# Shaping a nanobody interface against an actinomycete inner membrane protein

The target is an inner membrane protein from Actinomycetota, or possibly one domain of it.

Target sequence: MTDAETSDRYALSFTTGTLLTREAALLAPAYLEERDWEKARDRAVADNLLQARTHRSGVRLVRETVKRLSALTEPELELLGDLTATERGHLMWVAACRRYSLIAEFAEEVLRERFLLLAPTLAYEDFDGFIRSKALWHDELAMIKDSTMQKLRSTVFKMLVEAELLSESGHIVPAVLSERLLALLNLRTPSDIRFFPTRSAA

Starting nanobody (VHH): EVQLVESGGRLVRTGGSLRLSCAASGSTSNIALNGWFRQAPGKEREVVALIYVSTGRAWHADFVKGRFTISRDNAKNTVYLQMNSLKPEDTAVYYCAAFPAYTPLSYWGQGTQVTVSS

Predicted structure:
Amino acid sequence: MTDAETSDRYALSFTTGTLLTREAALLAPAYLEERDWEKARDRAVADNLLQARTHRSGVRLVRETVKRLSALTEPELELLGDLTATERGHLMWVAACRRYSLIAEFAEEVLRERFLLLAPTLAYEDFDGFIRSKALWHDELAMIKDSTMQKLRSTVFKMLVEAELLSESGHIVPAVLSERLLALLNLRTPSDIRFFPTRSAA
Amino acid sequence: EVQLVESGGRLVRTGGSLRLSCAASGSTSNIALNGWFRQAPGKEREVVALIYVSTGRAWHADFVKGRFTISRDNAKNTVYLQMNSLKPEDTAVYYCAAFPAYTPLSYWGQGTQVTVSS
Repeated sequence: MTDAETSDRYALSFTTGTLLTREAALLAPAYLEERDWEKARDRAVADNLLQARTHRSGVRLVRETVKRLSALTEPELELLGDLTATERGHLMWVAACRRYSLIAEFAEEVLRERFLLLAPTLAYEDFDGFIRSKALWHDELAMIKDSTMQKLRSTVFKMLVEAELLSESGHIVPAVLSERLLALLNLRTPSDIRFFPTRSAA
Repeated sequence: EVQLVESGGRLVRTGGSLRLSCAASGSTSNIALNGWFRQAPGKEREVVALIYVSTGRAWHADFVKGRFTISRDNAKNTVYLQMNSLKPEDTAVYYCAAFPAYTPLSYWGQGTQVTVSS
């Protein structure tokens, strides 16, 4: 049972960092040596593994990176060090979607849906409409301040650009998933390919 | 360039065993990961098992866990799939694959047919 499947409330704490691809590449090896997330986290903080400017920001960054990486399977974690930058960005987008059901739903219901309907762009108003629709069922979204909404929105769009799923001009970029990544994503039901703008069957 | 040649696929009865081999030749030094995949007619190719060349650590898909075992002979550049307790739903063309580090390239064999009869 996952947090996303049993909770009526969205976790909205994804604004620490963006896609965290660099951080993941540094932290995942520590986990693979320890095979224990608490030990990997403690080591990463003690050694300032992510090279944060302050101890406090380092703790915060490690904590979020661990939350996202712990949503990946062992094969995905072991592969991460051998991936290209583009492949690692795709995998970290999957990690974000698995960790945050709001992001997962936006990816599947808006990003992928628009792509399949041949809509060429994705804009802030698409995210805003999505949030308003979800707010009918989620008080945590209905009571959100405009400044918080803007921060959530900009963070998600930055993730998409960093994952090469959206251009800086707002055009949806079709995902070209490598064969090994595609195989791993198709191990789950429903397939996590559902988080990508691609015509491959889910 | 890497060339992969699978062998060992044949007709076997339900409950039987079979061992597939995949010999690699060519520029194999950059290969970080090997895998076995399968594709039944009209279905998508699916991963069966993966093995990391540097560590020998292996991962098996849930639908074959406990029945299939991937292994690798580094000296021979050969990857194996030991298949036990075969079921009719294991009927497929089995492909071996090789994935180099730091590139999205993948190398595939031509496949070997495994057919499991009742």

Residues are numbered sequentially along each chain, not by an antibody scheme. All structures here are computed, and every effect on binding is a prediction rather than a measurement.

## The site

The site consists mainly of two largely helical stretches of the target. E74 to E87 includes the acidic E78 and D82 beside the nonpolar P75 and L79. S178 to T189 presents the charged E179 and R180, then the nonpolar A183, L184 and L187.

In the nanobody's CDR2, Y52, R57 and W59 gather around target P75, E78 and L79. CDR3 spans target D82, E179 and R180, while framework F37 and V47 cover target A183. Each variant mutates the baseline, meaning the best nanobody so far.

## CDR3 and CDR2 across the charged surface

P104->T, in CDR3, is predicted to boost binding greatly. The proline only grazes target T84, E87 and S178, whereas threonine settles against E87 and S178. Elsewhere, binder V47 and L50 gain packing on target N186 and L187, respectively, and binder Y52 trades a hydrogen bond to the target's P75 backbone for one to D82. Removing the proline ring may let the interface seat more closely. T104 joins the baseline.

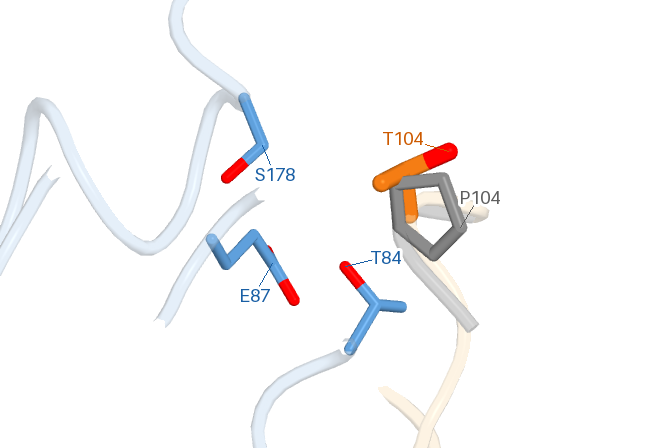
P104->T is shown with the old side chain in gray, the new one in orange, and target T84, E87 and S178 in blue. Only one of the repeated predictions is pictured each time, with dashes for its possible hydrogen bonds; the text goes by what most predictions agree on, which may be fewer bonds.

R57->G, in CDR2, is computed to be strongly unfavorable. Arginine packs against target E78 and forms a salt bridge with it, despite the nearby positive charge of target R35. With glycine, the nanobody cannot be placed reliably, perhaps because that bridge helps anchor it.

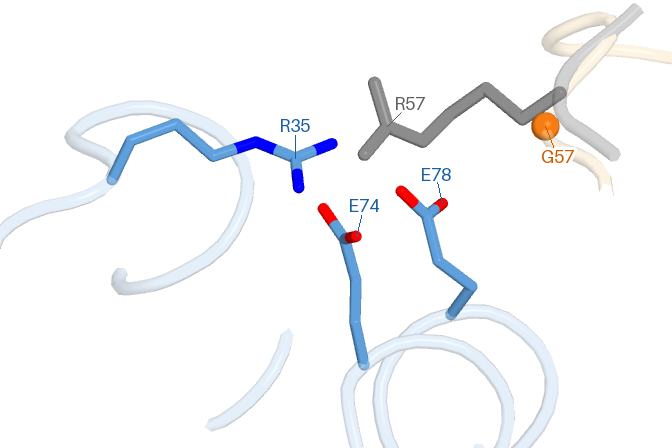
R57->G is overlaid on the baseline pose beside target R35, E74 and E78.

With T103->D, in CDR3, predicted affinity is much lower. T103 makes a backbone hydrogen bond to target R180, and the variant has no dependable modeled arrangement. An acid might seem a natural partner for arginine, but the target's many nearby carboxylates may repel it.

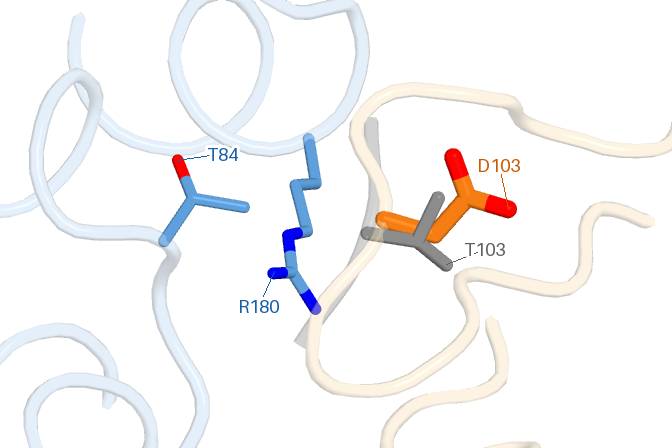
T103->D appears with target T84 and R180.

The T104->S variant is expected to be a weaker binder. Serine keeps the hydroxyl but lacks the methyl group, and packing on target E87 and S178 fades to glancing contact with them and with T84 and R180. A little nonpolar surface seems useful here.

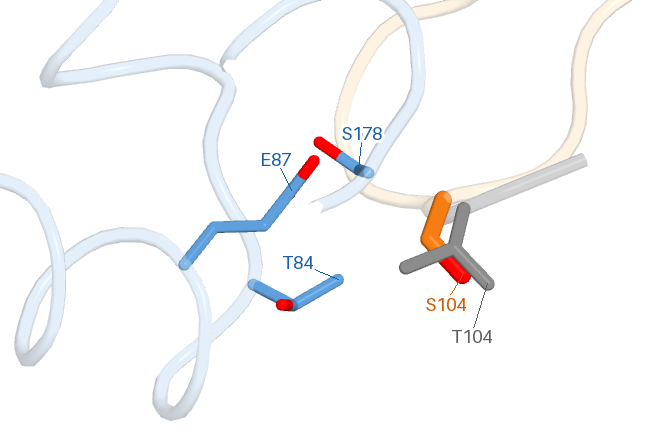
T104->S is drawn beside target T84, E87 and S178.

R57->H is predicted to diminish binding sharply. Histidine still rests against target E78, but it is shorter and mostly uncharged, and the salt bridge disappears. Together with the glycine result, this suggests that position 57 needs a positive charge with enough reach.

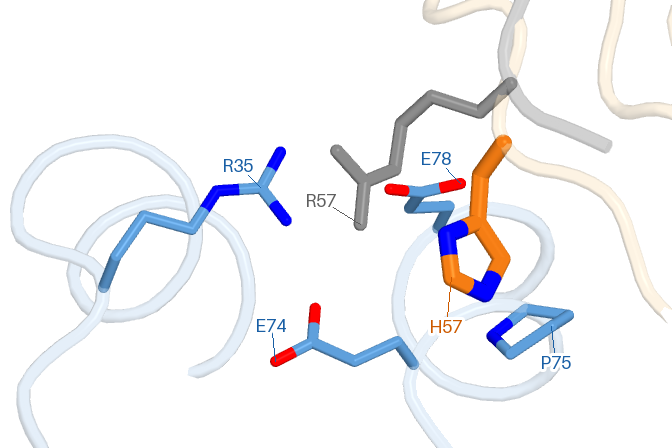
R57->H appears among target R35, E74, P75 and E78.

F99->T, in CDR3, is computed to be highly unfavorable. The phenyl ring lies against target E179 and R180, whose side chains offer nonpolar carbon beneath their charged tips. Threonine yields no trustworthy model of the complex, and it may be too small or polar to cover that surface.

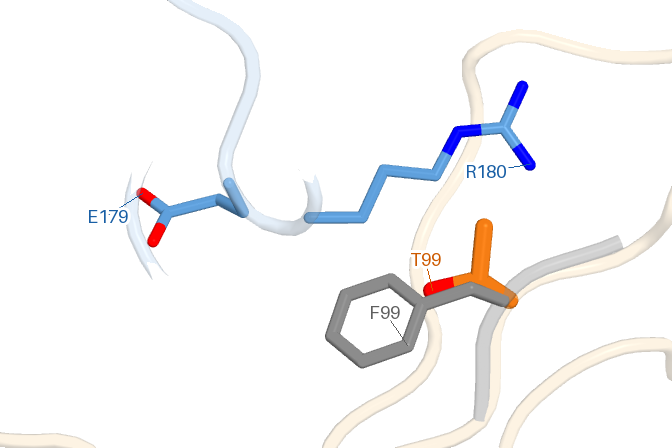
F99->T is overlaid on the baseline pose with target E179 and R180.

Predicted affinity is higher with Y52->R, in CDR2. Tyrosine packs against target L79 and D82 and hydrogen-bonds to D82. Arginine instead forms salt bridges with target E78 and D82 and a hydrogen bond to the E78 backbone. These acids lie about a helical turn apart, a spacing that plausibly suits arginine's broad, positive guanidinium group. The baseline now carries R52 and T104.

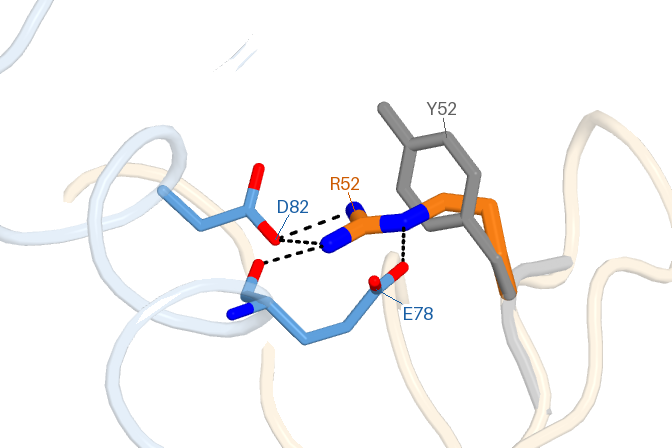
Y52->R is shown with target E78 and D82, the old binder overlaid on the new pose.

## Packing around E87, P75 and R180 of the target

T104->Y is computed to be unfavorable. Tyrosine keeps the packing on target E87 but loses S178, suggesting that a large ring fits poorly between them.

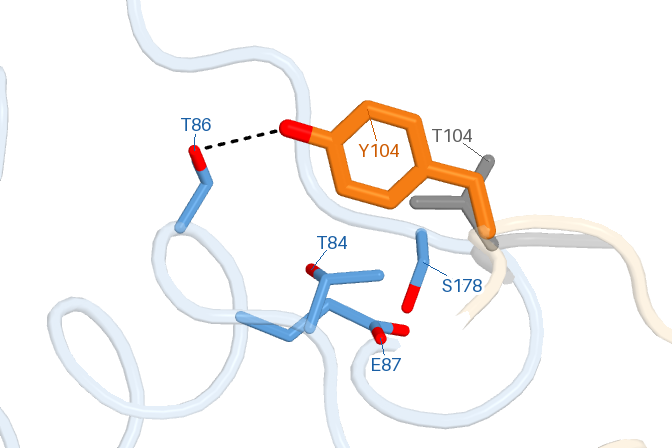
T104->Y appears with target T84, T86, E87 and S178.

Pairing L50->I in CDR2 with A101->K in CDR3 leaves predicted affinity about the same. Position 50 exchanges one nonpolar partner for another, target P75 for L187. Lysine lies against target D82 as alanine does, with no salt bridge. Neither mutation is kept.

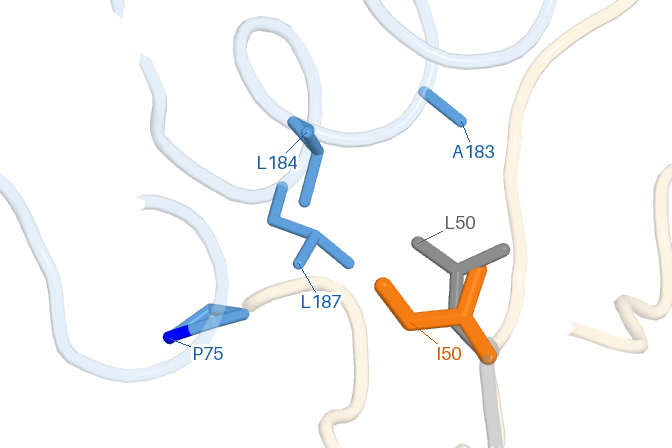
L50->I is shown near target P75, A183, L184 and L187, the old binder overlaid on the new pose.

S106->P, in CDR3, is expected to give a much weaker binder. Serine only brushes target E179 and R180. Proline presses against them, and the nanobody shifts. Binder R45, W59 and F99 gain packing on target L187, R35 and L184, respectively, but W59 leaves target P75. Target D82 also loses its packing with binder A101 and its backbone-to-backbone hydrogen bond with Y102. The new contacts apparently do not compensate for dislodging CDR3.

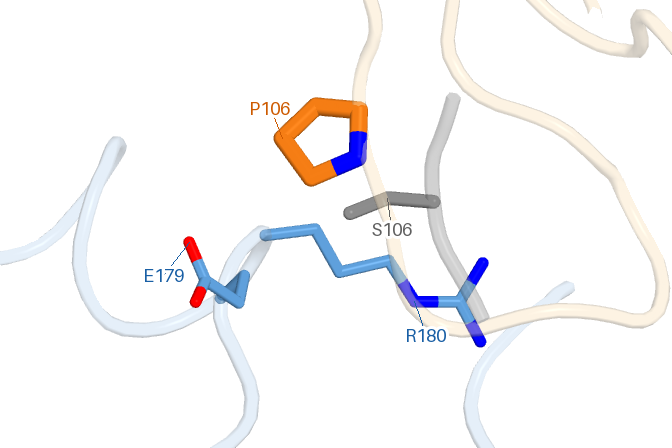
S106->P is drawn beside target E179 and R180.

W59->Y in CDR2, combined with A101->R, is computed to be roughly neutral. Tyrosine retains tryptophan's contact with target P75, loses E74 and hydrogen-bonds to E78. R101 adds a salt bridge to target D82, which binder A32 now also contacts, but binder R52 loses its bridge to target E78. Gains and losses may cancel, and the baseline stands.

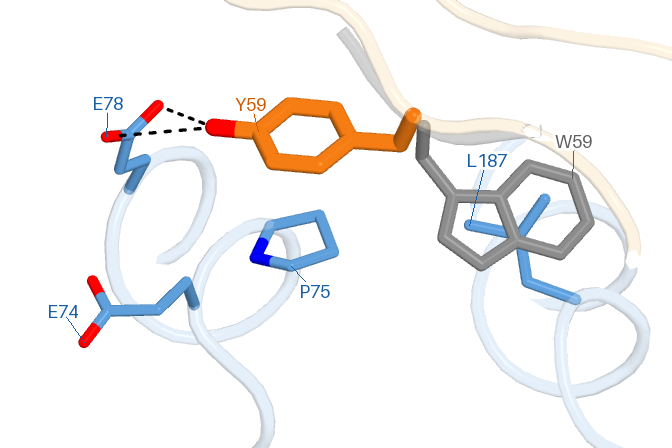
W59->Y is shown near target E74, P75, E78 and L187, the old binder overlaid on the new pose.

T104->A makes essentially no difference to predicted affinity. Alanine packs against target E87 without threonine's S178 contact, so neither that contact nor the hydroxyl seems essential. Since proline, serine and tyrosine all trail threonine, the likely preference is for a small side chain bearing a methyl group. T104 stays.

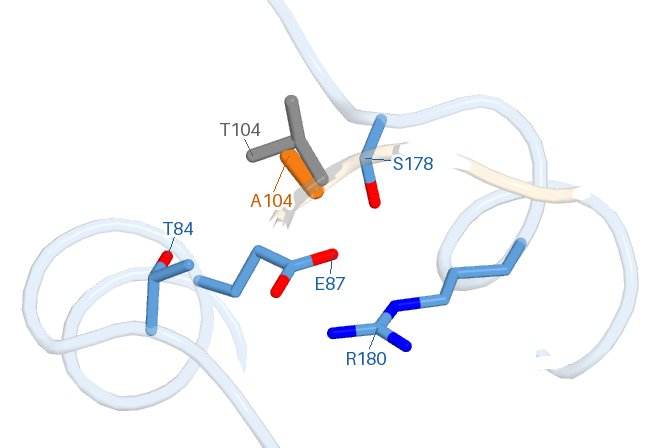
T104->A appears with target T84, E87, S178 and R180.

S106->Y is predicted to diminish binding greatly. Tyrosine turns serine's light touch on target E179 and R180 into packing, and binder R57 gains contact with target L32. However, binder W108 loses target E179, and binder L33 loses target L79. As with proline, filling this space seems to cost contacts elsewhere.

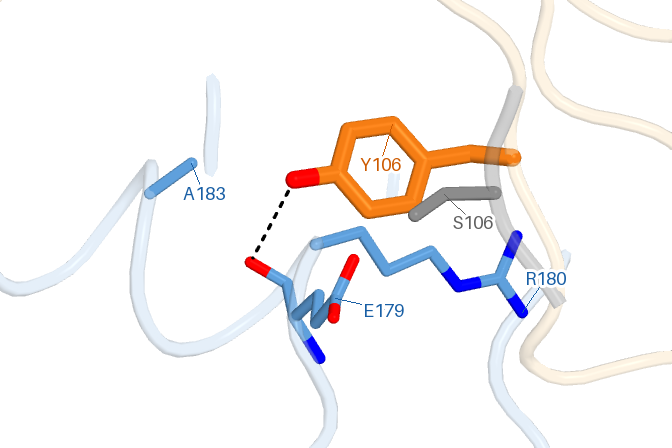
S106->Y is drawn with target E179, R180 and A183.

With A101->I and S106->Y together, predicted affinity is far lower. Y106 packs against target E179, R180 and A183, while I101 gives up target D82 and finds no lasting partner. The nanobody moves, bringing F37 onto target L187 and E44 into a hydrogen bond with target T189. Binder Y102 loses its hold on target D82, as does W108 on target E179. Because S106->Y is already very unfavorable alone, isoleucine's share is unclear.

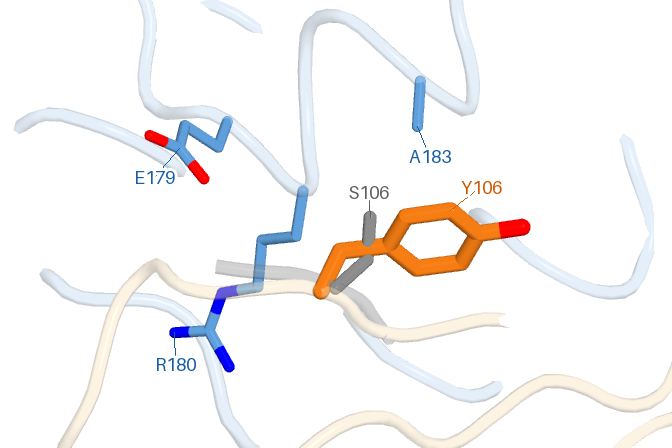
S106->Y in the paired variant is shown with target E179, R180 and A183, the old binder overlaid on the new pose.

## The loops facing target L79, D82 and R180

L33->Y, in CDR1, is computed to be very unfavorable. Tyrosine preserves leucine's packing on target L79 and adds hydrogen bonds to the backbone of P75 and L79, while binder L50 gains target L184. Yet binder R52 loses its salt bridge to target E78. The larger ring may disturb that pairing, here with no new bridge to offset the loss.

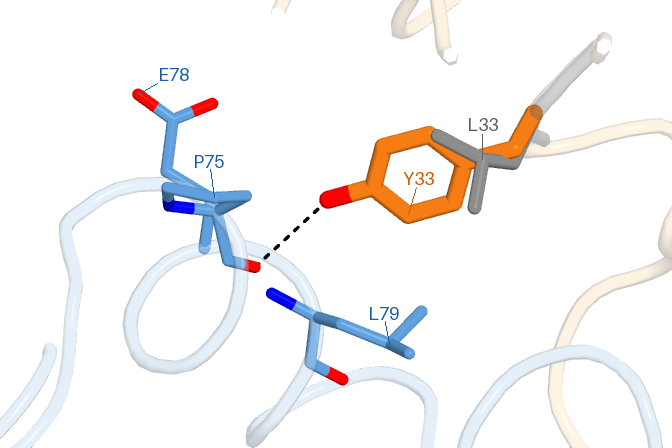
L33->Y is shown near target P75, E78 and L79, the old binder overlaid on the new pose.

The F99->Y variant is expected to be a far weaker binder. In this baseline, phenylalanine sits against target L79 and R180, and adding just a hydroxyl leaves the nanobody's placement uncertain. Both substitutions tried here introduce a polar group, which this packing site may tolerate poorly.

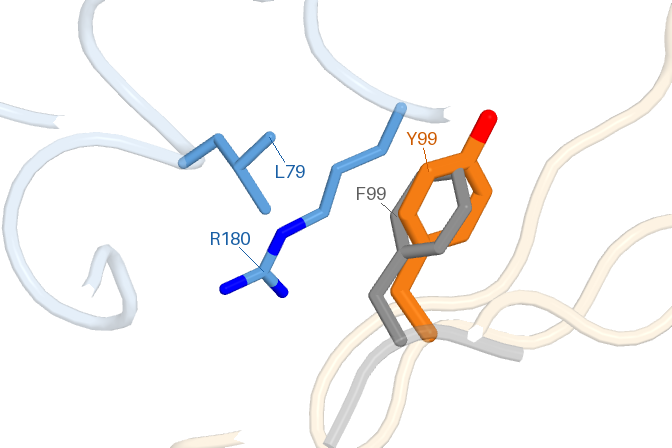
F99->Y appears beside target L79 and R180.

Combining L50->P with T103->Q is predicted to diminish binding severely. Position 50 moves from target P75 to L187, glutamine retains the backbone hydrogen bond to target R180, and the nanobody shifts on the site. These contacts do not explain so large an effect. Proline may distort the strand entering CDR2, but neither mutation is tested alone.

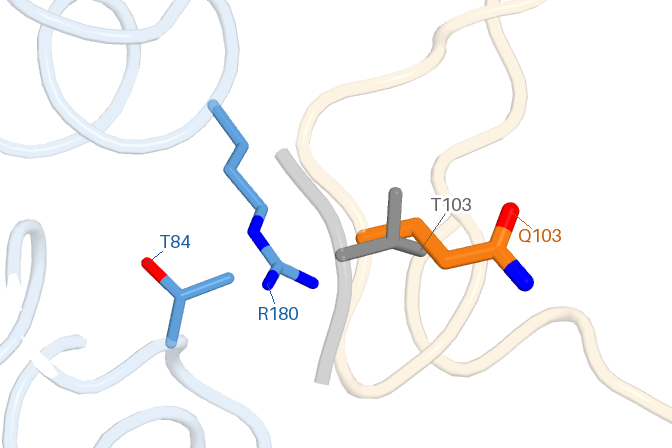
T103->Q is drawn with target T84 and R180.

A101->P with Y102->H, both in CDR3, is computed to be favorable. Both positions still pack against target D82, and H102 keeps the backbone-to-backbone hydrogen bond with it, so the contacts offer no explanation. Proline might steady the loop in its bound shape, but the gain can be assigned only to the pair. Both mutations enter the baseline.

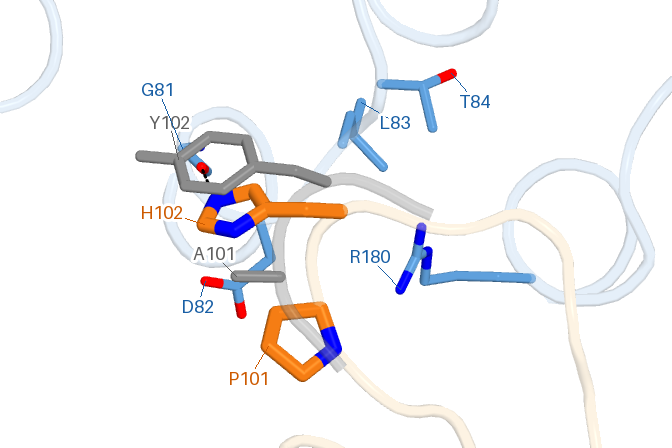
A101->P and Y102->H appear with target G81, D82, L83, T84 and R180.

## The whole interface

The best design carries Y52->R, A101->P, Y102->H and P104->T. Its interface is modeled with confidence, and its predicted affinity is much higher than that of the starting nanobody.

Final sequence: EVQLVESGGRLVRTGGSLRLSCAASGSTSNIALNGWFRQAPGKEREVVALIRVSTGRAWHADFVKGRFTISRDNAKNTVYLQMNSLKPEDTAVYYCAAFPPHTTLSYWGQGTQVTVSS

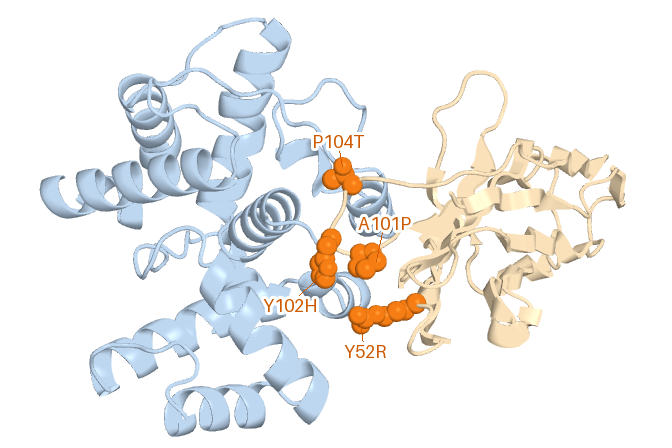
The final complex shows the target in pale blue, the binder in pale orange and the mutated side chains as orange spheres.

For this target, the predictions favor long, positive side chains at binder positions 52 and 57, with both arginines engaging target E78 and R52 also reaching D82. They favor a CDR3 whose backbone stays hydrogen-bonded to target D82 and R180, with P101 and H102 together, threonine at 103, and a small, methyl-bearing threonine or alanine at 104. Nonpolar L33 and F99 are preferred against target L79, E179 and R180, supported by framework F37, V47 and W108.

The predictions disfavor tyrosine at binder position 33, hydroxyl-bearing replacements at 99, aspartate at 103, and proline or tyrosine in place of the small S106. Added local contact is not expected to help when it displaces the salt bridges, backbone hydrogen bonds and packing that already position the nanobody.